Student: A lone histidine sits between glutamates on a largely helical, acidic face of my target, the MTTase N-terminal domain-containing protein from a Gemmatimonadota bacterium.

The target sequence is: MRPDVMRDVAVVQYEFEAVGAPDGPHIALVTLGCDKNTVDSERILASSVGHGARVSSDVRRADVLIVNTCGFIQDAKEQSIETILDACDLKARGQLSAVVAVGCLVQRYKTELEHEIPEVDFLHGID

The starting nanobody is: EVQLVESGGGLVQAGGSLRLSCVASGITSKRPMLAWYRQPPGNERDWVATIVRDKPYYADSVKGRFTVSRDNAKNTLYLQMNSLEPEDTATYYCWDFINDIWGQGTLVTVSS

A model of the two together, with the target as the first chain:
Amino acid sequence: MRPDVMRDVAVVQYEFEAVGAPDGPHIALVTLGCDKNTVDSERILASSVGHGARVSSDVRRADVLIVNTCGFIQDAKEQSIETILDACDLKARGQLSAVVAVGCLVQRYKTELEHEIPEVDFLHGID
Amino acid sequence: EVQLVESGGGLVQAGGSLRLSCVASGITSKRPMLAWYRQPPGNERDWVATIVRDKPYYADSVKGRFTVSRDNAKNTLYLQMNSLEPEDTATYYCWDFINDIWGQGTLVTVSS
């Protein structure tokens, strides 16, 4: 049996205790790229908690994974796409119920991502 | 350097079939992201088909008539086109999403 594919992904993420509704959907948030994405991730966290989610840094226990993408440079684009594909693998195995991609890669390439990775459940650009 | 070469286009009567190939070289990505697009004369490029982890996806206009497949040993993406219609007339392109590289295209003309 293959190990959890998310263990092979280089993810820059702050560890934090779960916040929000204890019986809500458990959302993990992965932030890629630059310091600006960290600020955007704090907004996403607050909005998710405000809508009844339990949010943490623990991908392994999550029902939903939100990937806050970066497409500013080629290496960040590739890392973001690989992270989304890894999340979709977890969904295909039944570990995740949903995969959400947000951020500047999505802002720039929403239509292409809808076509190229149609397994992503929700795509939202910046703002 | 990534290069994509499409082939297999030509002139075919309506109802006919063609098989297109896209041969990729210079790919260094862990999981290459290749898809088929087409550009009808005088129009913008439209998405046609993608294969993701062996699952194919199609534009509504080609679903049931076109089949996308992949041969990883040959780094080749295929598009089998059946029941061709004049509206399928276009230059067909392969696109590497990660590297933002297009092939030169292969022309498909479907006559009435």

How does the pair fit together?

Tutor: The structures and binding effects here are all computational predictions, with no experimental measurement behind them. Numbering runs sequentially along each chain, without an antibody scheme. The histidine is the target's H115, which rests against the binder's framework W47. CDR1 faces the helix carrying target E82 and L85, CDR2 reaches the loop around target P118, and CDR3 lies near target K77 and Y109.

Student: What does Y57->K do in the binder's CDR2?

Tutor: It is predicted to impair binding. The tyrosine lies against target P118, whereas the lysine variant has no reliable pose. Aromatic rings pack well on proline, and a flexible, charged chain is probably a poor substitute.

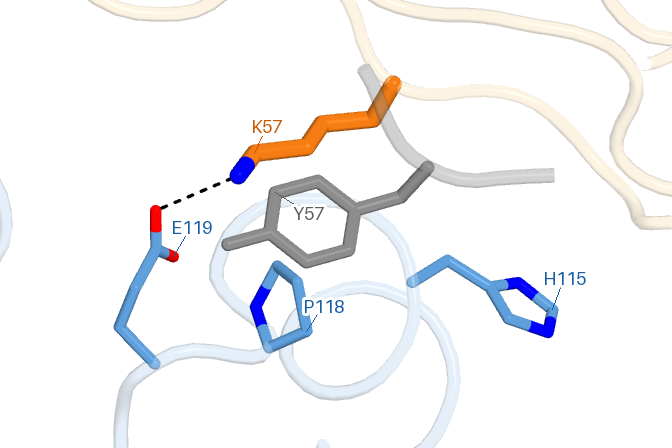
Binder Y57->K near target H115, P118 and E119, with the old side chain gray, the new one orange and target residues blue. These views use one predicted model apiece and draw its polar contacts as dashes; the text goes by what most predictions agree on, which may be fewer bonds.

Student: And L34->M, in CDR1?

Tutor: Computed binding goes down. The leucine only grazes target E116, and the variant cannot be placed with confidence, so the contacts do not explain the loss.

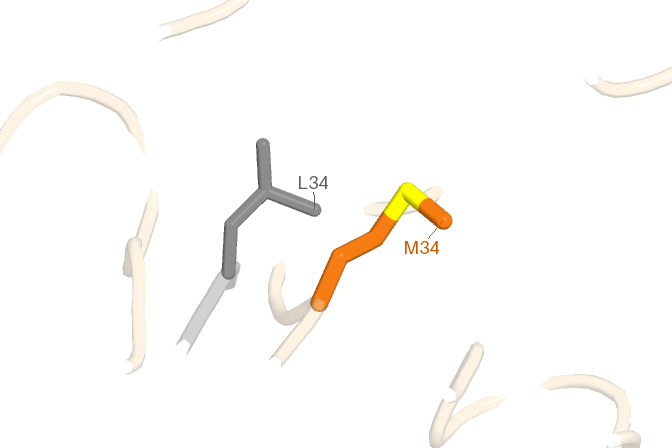
Binder L34->M, with no target residue near enough to be drawn.

Student: How about R31->M, in the same loop?

Tutor: Predicted affinity is lower. The arginine forms salt bridges with target E82, D86 and D89, hydrogen-bonds with E82 and leans on L85. The variant's pose is uncertain, but methionine has no charge to offer this acidic patch, which may be the cost.

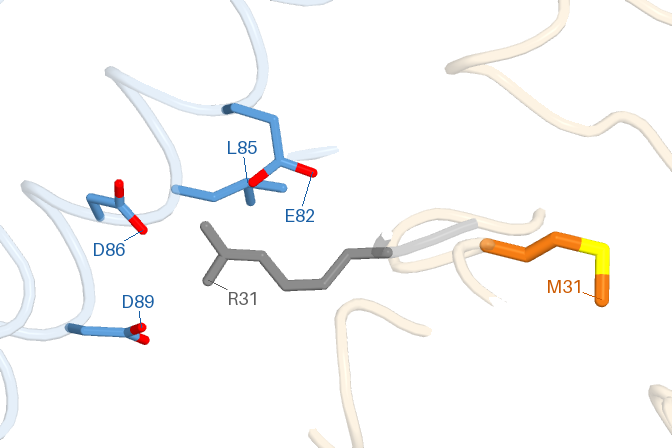
Binder R31->M, laid onto the earlier design's pose, beside target E82, L85, D86 and D89.

Student: What happens with Y57->M/F97->G, in CDR2 and CDR3?

Tutor: This step is expected to reduce affinity sharply, and no dependable pose emerges. Binder F97 nestles among target K77, I81, Y109, E112, L113 and E116, with a backbone hydrogen bond to K77. Glycine would leave that partly hydrophobic pocket empty. The ring on target P118 goes too, so neither edit can take all the blame.

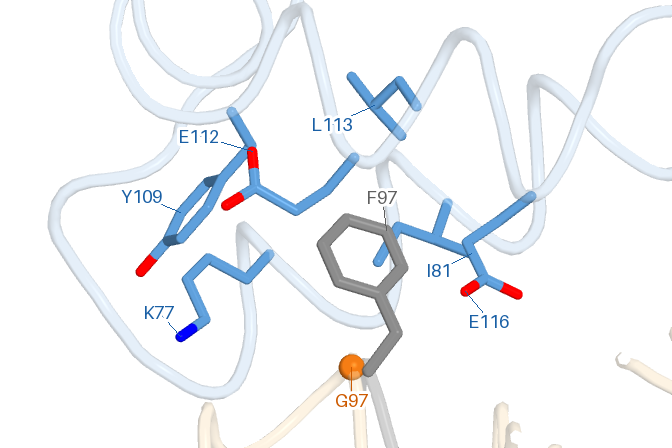
Binder F97->G amid target K77, I81, Y109, E112, L113 and E116.

Student: And R31->L/D100->Y, in CDR1 and CDR3?

Tutor: Computed binding drops steeply, with no trustworthy placement. Leucine cannot keep the arginine's salt bridges, while binder D100 only brushes target K77 and Y109. Lost charge is again a plausible cause, though the bulky tyrosine may contribute.

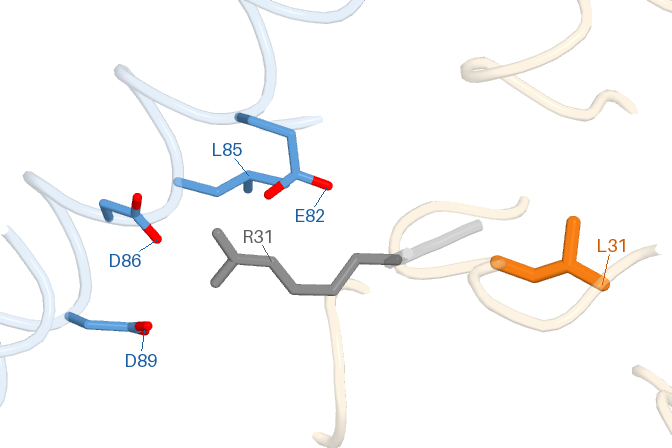
Binder R31->L, laid onto the earlier design's pose, near target E82, L85, D86 and D89.

Student: What does T50->N do in CDR2?

Tutor: It is expected to enhance affinity, and this becomes the best design so far. Threonine hardly reaches target H115 and E116. Asparagine hydrogen-bonds to the H115 backbone and to E116, and binder V52 gains contact with target P118. The longer amide seems to bridge a gap that threonine leaves open.

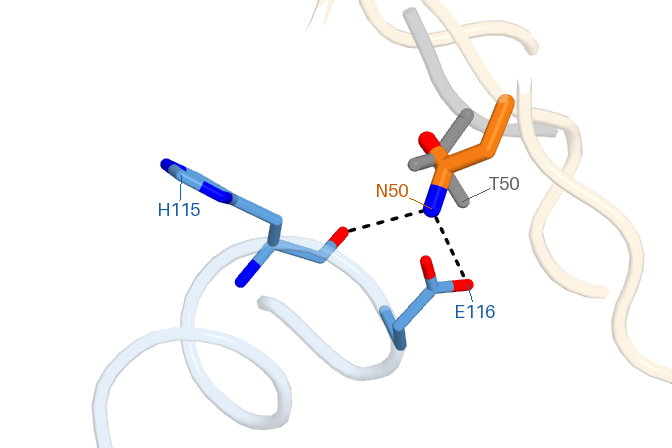
Binder T50->N next to target H115 and E116.

Student: From there, what about M33->A/N50->T, in CDR1 and CDR2?

Tutor: Predicted affinity is much lower, and the pose is unresolved. Binder M33 covers target L85, E116 and I117, a span too wide for alanine. Restoring threonine also gives up the asparagine's hydrogen bonds. Both losses may matter, and N50 stays.

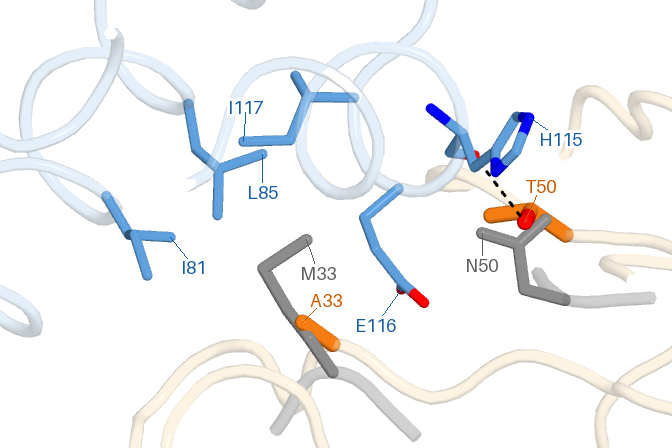
Binder M33->A/N50->T with target I81, L85, H115, E116 and I117.

Student: And K30->N/R53->M, in the same two loops?

Tutor: The pair is predicted to impair binding. Binder K30 loses its hold on target E82. Methionine at 53 still touches target C88 and packs against D89, but the arginine's salt bridges to D89 and E119 vanish. Binder V52 gains contact with target E116, and binder Y57 a hydrogen bond to target E119, yet these apparently do not repay removing positive charge from opposite an acidic surface.

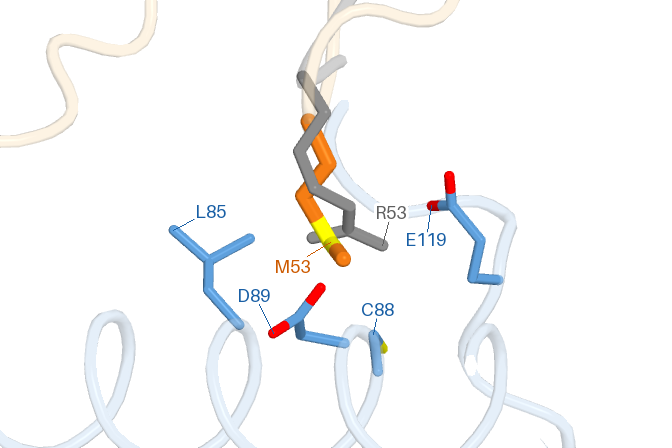
Binder R53->M near target L85, C88, D89 and E119.

Student: How does F97->K fare in CDR3?

Tutor: Computed binding falls a long way, and the variant finds no convincing pose. Although target E112 and E116 border the pocket, the phenylalanine also contacts I81, Y109 and L113. Burying a charge among those is probably costly.

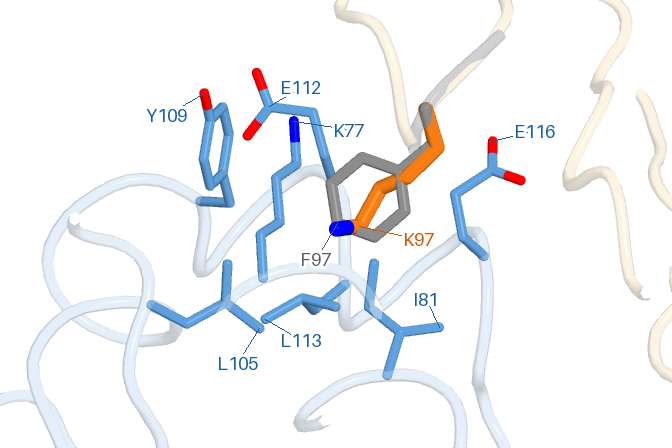
Binder F97->K among target K77, I81, L105, Y109, E112, L113 and E116.

Student: What about Y57->F/N99->S, in CDR2 and CDR3?

Tutor: Predicted affinity is essentially unchanged, so neither edit is kept. Phenylalanine still sits on target P118, suggesting that the ring matters more than the hydroxyl. Serine loses the asparagine's hydrogen bond to target Q74. Other contacts shift both ways: binder M33 gains target I81, for instance, while binder R31 loses its salt bridge to target D89.

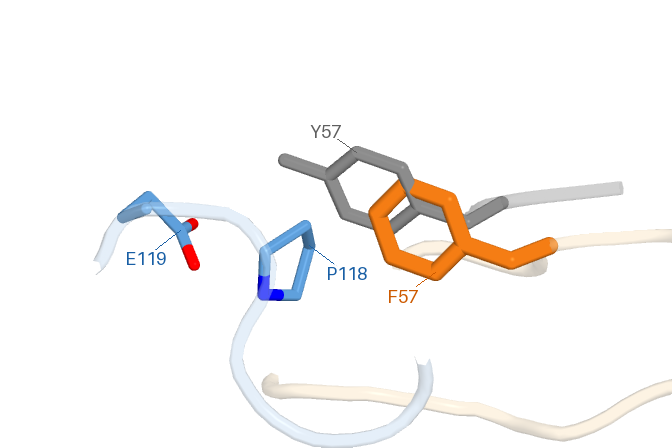
Binder Y57->F beside target P118 and E119.

Student: And M33->W/V52->K, in CDR1 and CDR2?

Tutor: They are expected to reduce affinity greatly, and the model cannot settle on a pose. A rigid tryptophan may crowd the space methionine occupies by target L85 and I117, while lysine puts a charge where valine meets target P118. Either could be responsible.

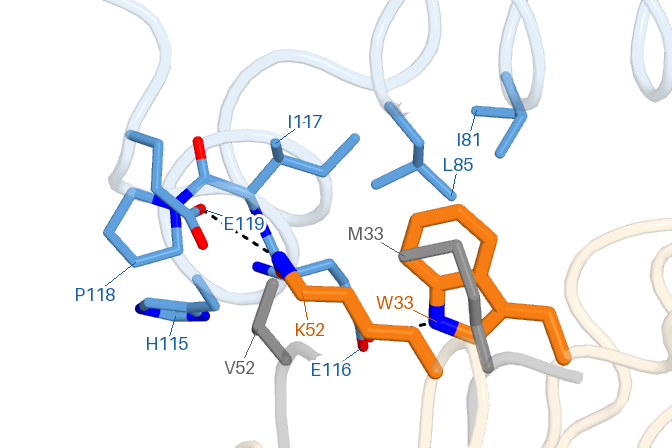
Binder M33->W/V52->K with target I81, L85, H115, E116, I117, P118 and E119.

Student: What does S29->M do in CDR1?

Tutor: Computed binding goes down. The serine has no lasting contact with the target and the variant's placement is doubtful, so the interface offers no clear explanation.

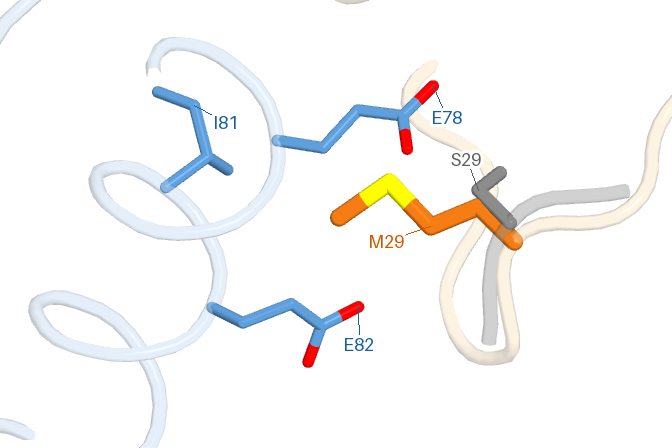
Binder S29->M near target E78, I81 and E82.

Student: How about M33->K/F97->S, in CDR1 and CDR3?

Tutor: Predicted affinity is far lower, again without a credible pose. Lysine brings charge to the methionine's patch by target L85 and I117, and serine is small and polar for the pocket by target Y109 and L113. Both hydrophobic contacts probably suffer, though their shares cannot be separated.

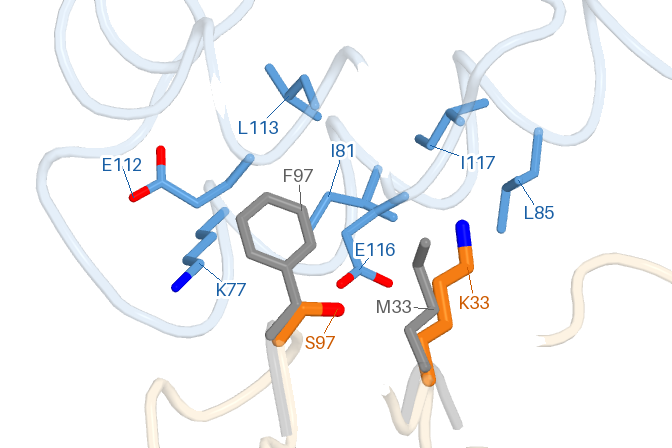
Binder M33->K/F97->S, laid onto the earlier design's pose, with target K77, I81, L85, E112, L113, E116 and I117.

Student: What happens with R31->K in CDR1?

Tutor: It is predicted to improve binding greatly, and joins N50 in the best design so far. The arginine's salt bridges to target E82, D86 and D89 disappear, and lysine merely skims target E78. Meanwhile binder K30 gains a salt bridge to target D75 and contact with E78, and binder A35 meets target E116. Binder N50 loses its bond to the target's H115 backbone, and binder V52 and R53 leave target P118 and C88. The nanobody seems to settle differently, but the lysine's own contacts do not account for the gain.

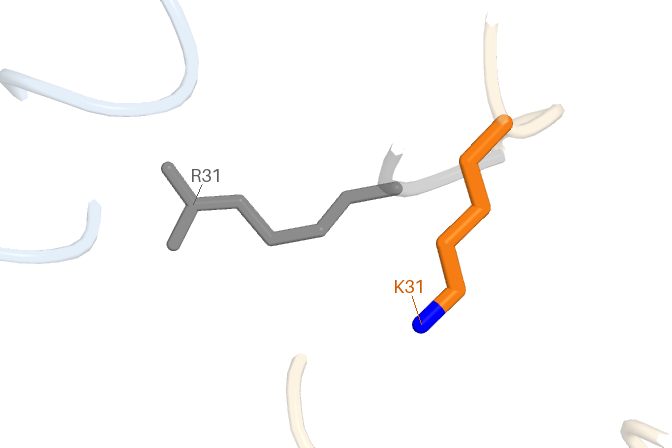
Binder R31->K, with the old binder laid onto the new pose and no target residue close enough to draw.

Student: And F97->L/N99->I, both in CDR3?

Tutor: Computed binding goes up, and both edits are carried forward. Leucine touches less of the pocket than phenylalanine, but keeps target Y109, L113 and the backbone hydrogen bond to K77. Isoleucine replaces a hydrogen bond to target Q74 with packing against it. Binder K31 now forms a salt bridge with target E82, while binder K30 trades its bridge to target D75 for a backbone hydrogen bond to E78. The pocket appears to accept an aliphatic side chain, though neither edit can be credited alone.

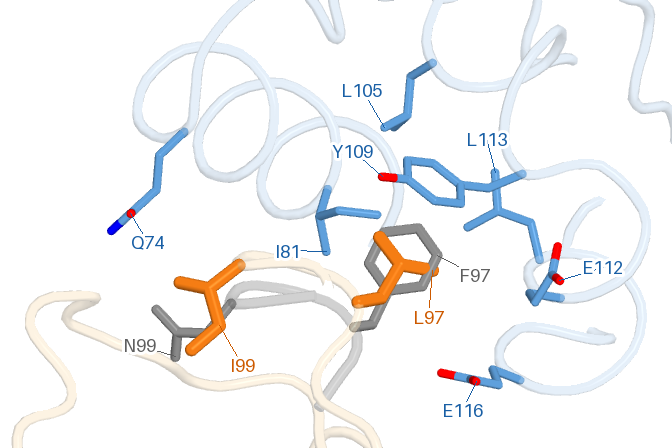
Binder F97->L/N99->I with target Q74, I81, L105, Y109, E112, L113 and E116.

Student: What does K31->R do in this background?

Tutor: Predicted affinity stays about level, so lysine remains. Arginine keeps the salt bridge to target E82 without the lysine's packing there, and binder M33 loses contact with target E116. Either positive residue seems to serve here, so lysine's earlier advantage probably depends on its surroundings.

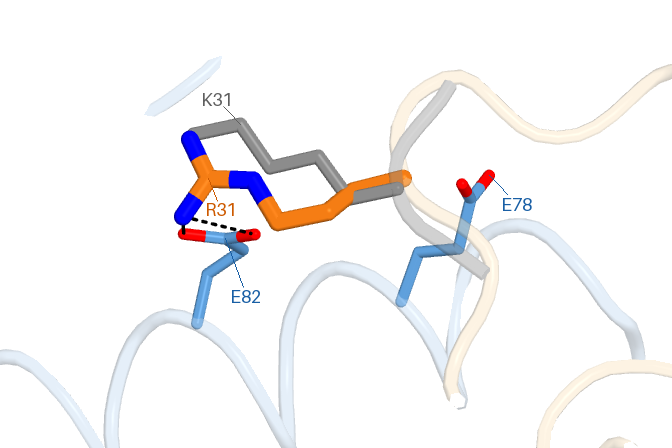
Binder K31->R beside target E78 and E82.

Student: Which design comes out best overall?

Tutor: The one carrying R31->K/T50->N/F97->L/N99->I. Its predicted affinity is much higher than the starting design's, and its interface is modelled with confidence.

Its sequence is: EVQLVESGGGLVQAGGSLRLSCVASGITSKKPMLAWYRQPPGNERDWVANIVRDKPYYADSVKGRFTVSRDNAKNTLYLQMNSLEPEDTATYYCWDLIIDIWGQGTLVTVSS

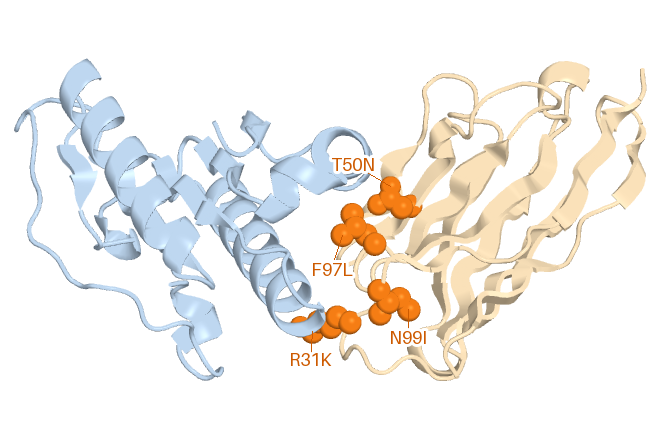
The whole final complex, with the target pale blue, the binder pale orange and side chains that differ from the start as orange spheres.

Student: So what does this target want from a binder?

Tutor: The predictions favor positive charge facing its acidic helix. In the final model, binder K31 pairs with target E82, and binder R53 with target E82, D86 and D89. They also favor moderately sized hydrophobic side chains: methionine at binder 33 against target I81 and I117, and leucine or phenylalanine at binder 97 against target Y109 and L113. Beside it, binder I98 and I99 pack around target Q74. Binder 50 suits an amide, which in the final model hydrogen-bonds to the backbone of target E116, and binder 57 suits an aromatic ring on target P118.

The predictions argue against removing the charge at binder 31, putting lysine at 57 or 97, or introducing methionine at 29 or 34. On the weaker evidence of paired edits, they also disfavor a neutral residue at 53, a tiny one at 97, and a tiny, bulky or charged one at 33. Even on this acidic target, positive charge seems best placed opposite the carboxylates and kept off the hydrophobic patches.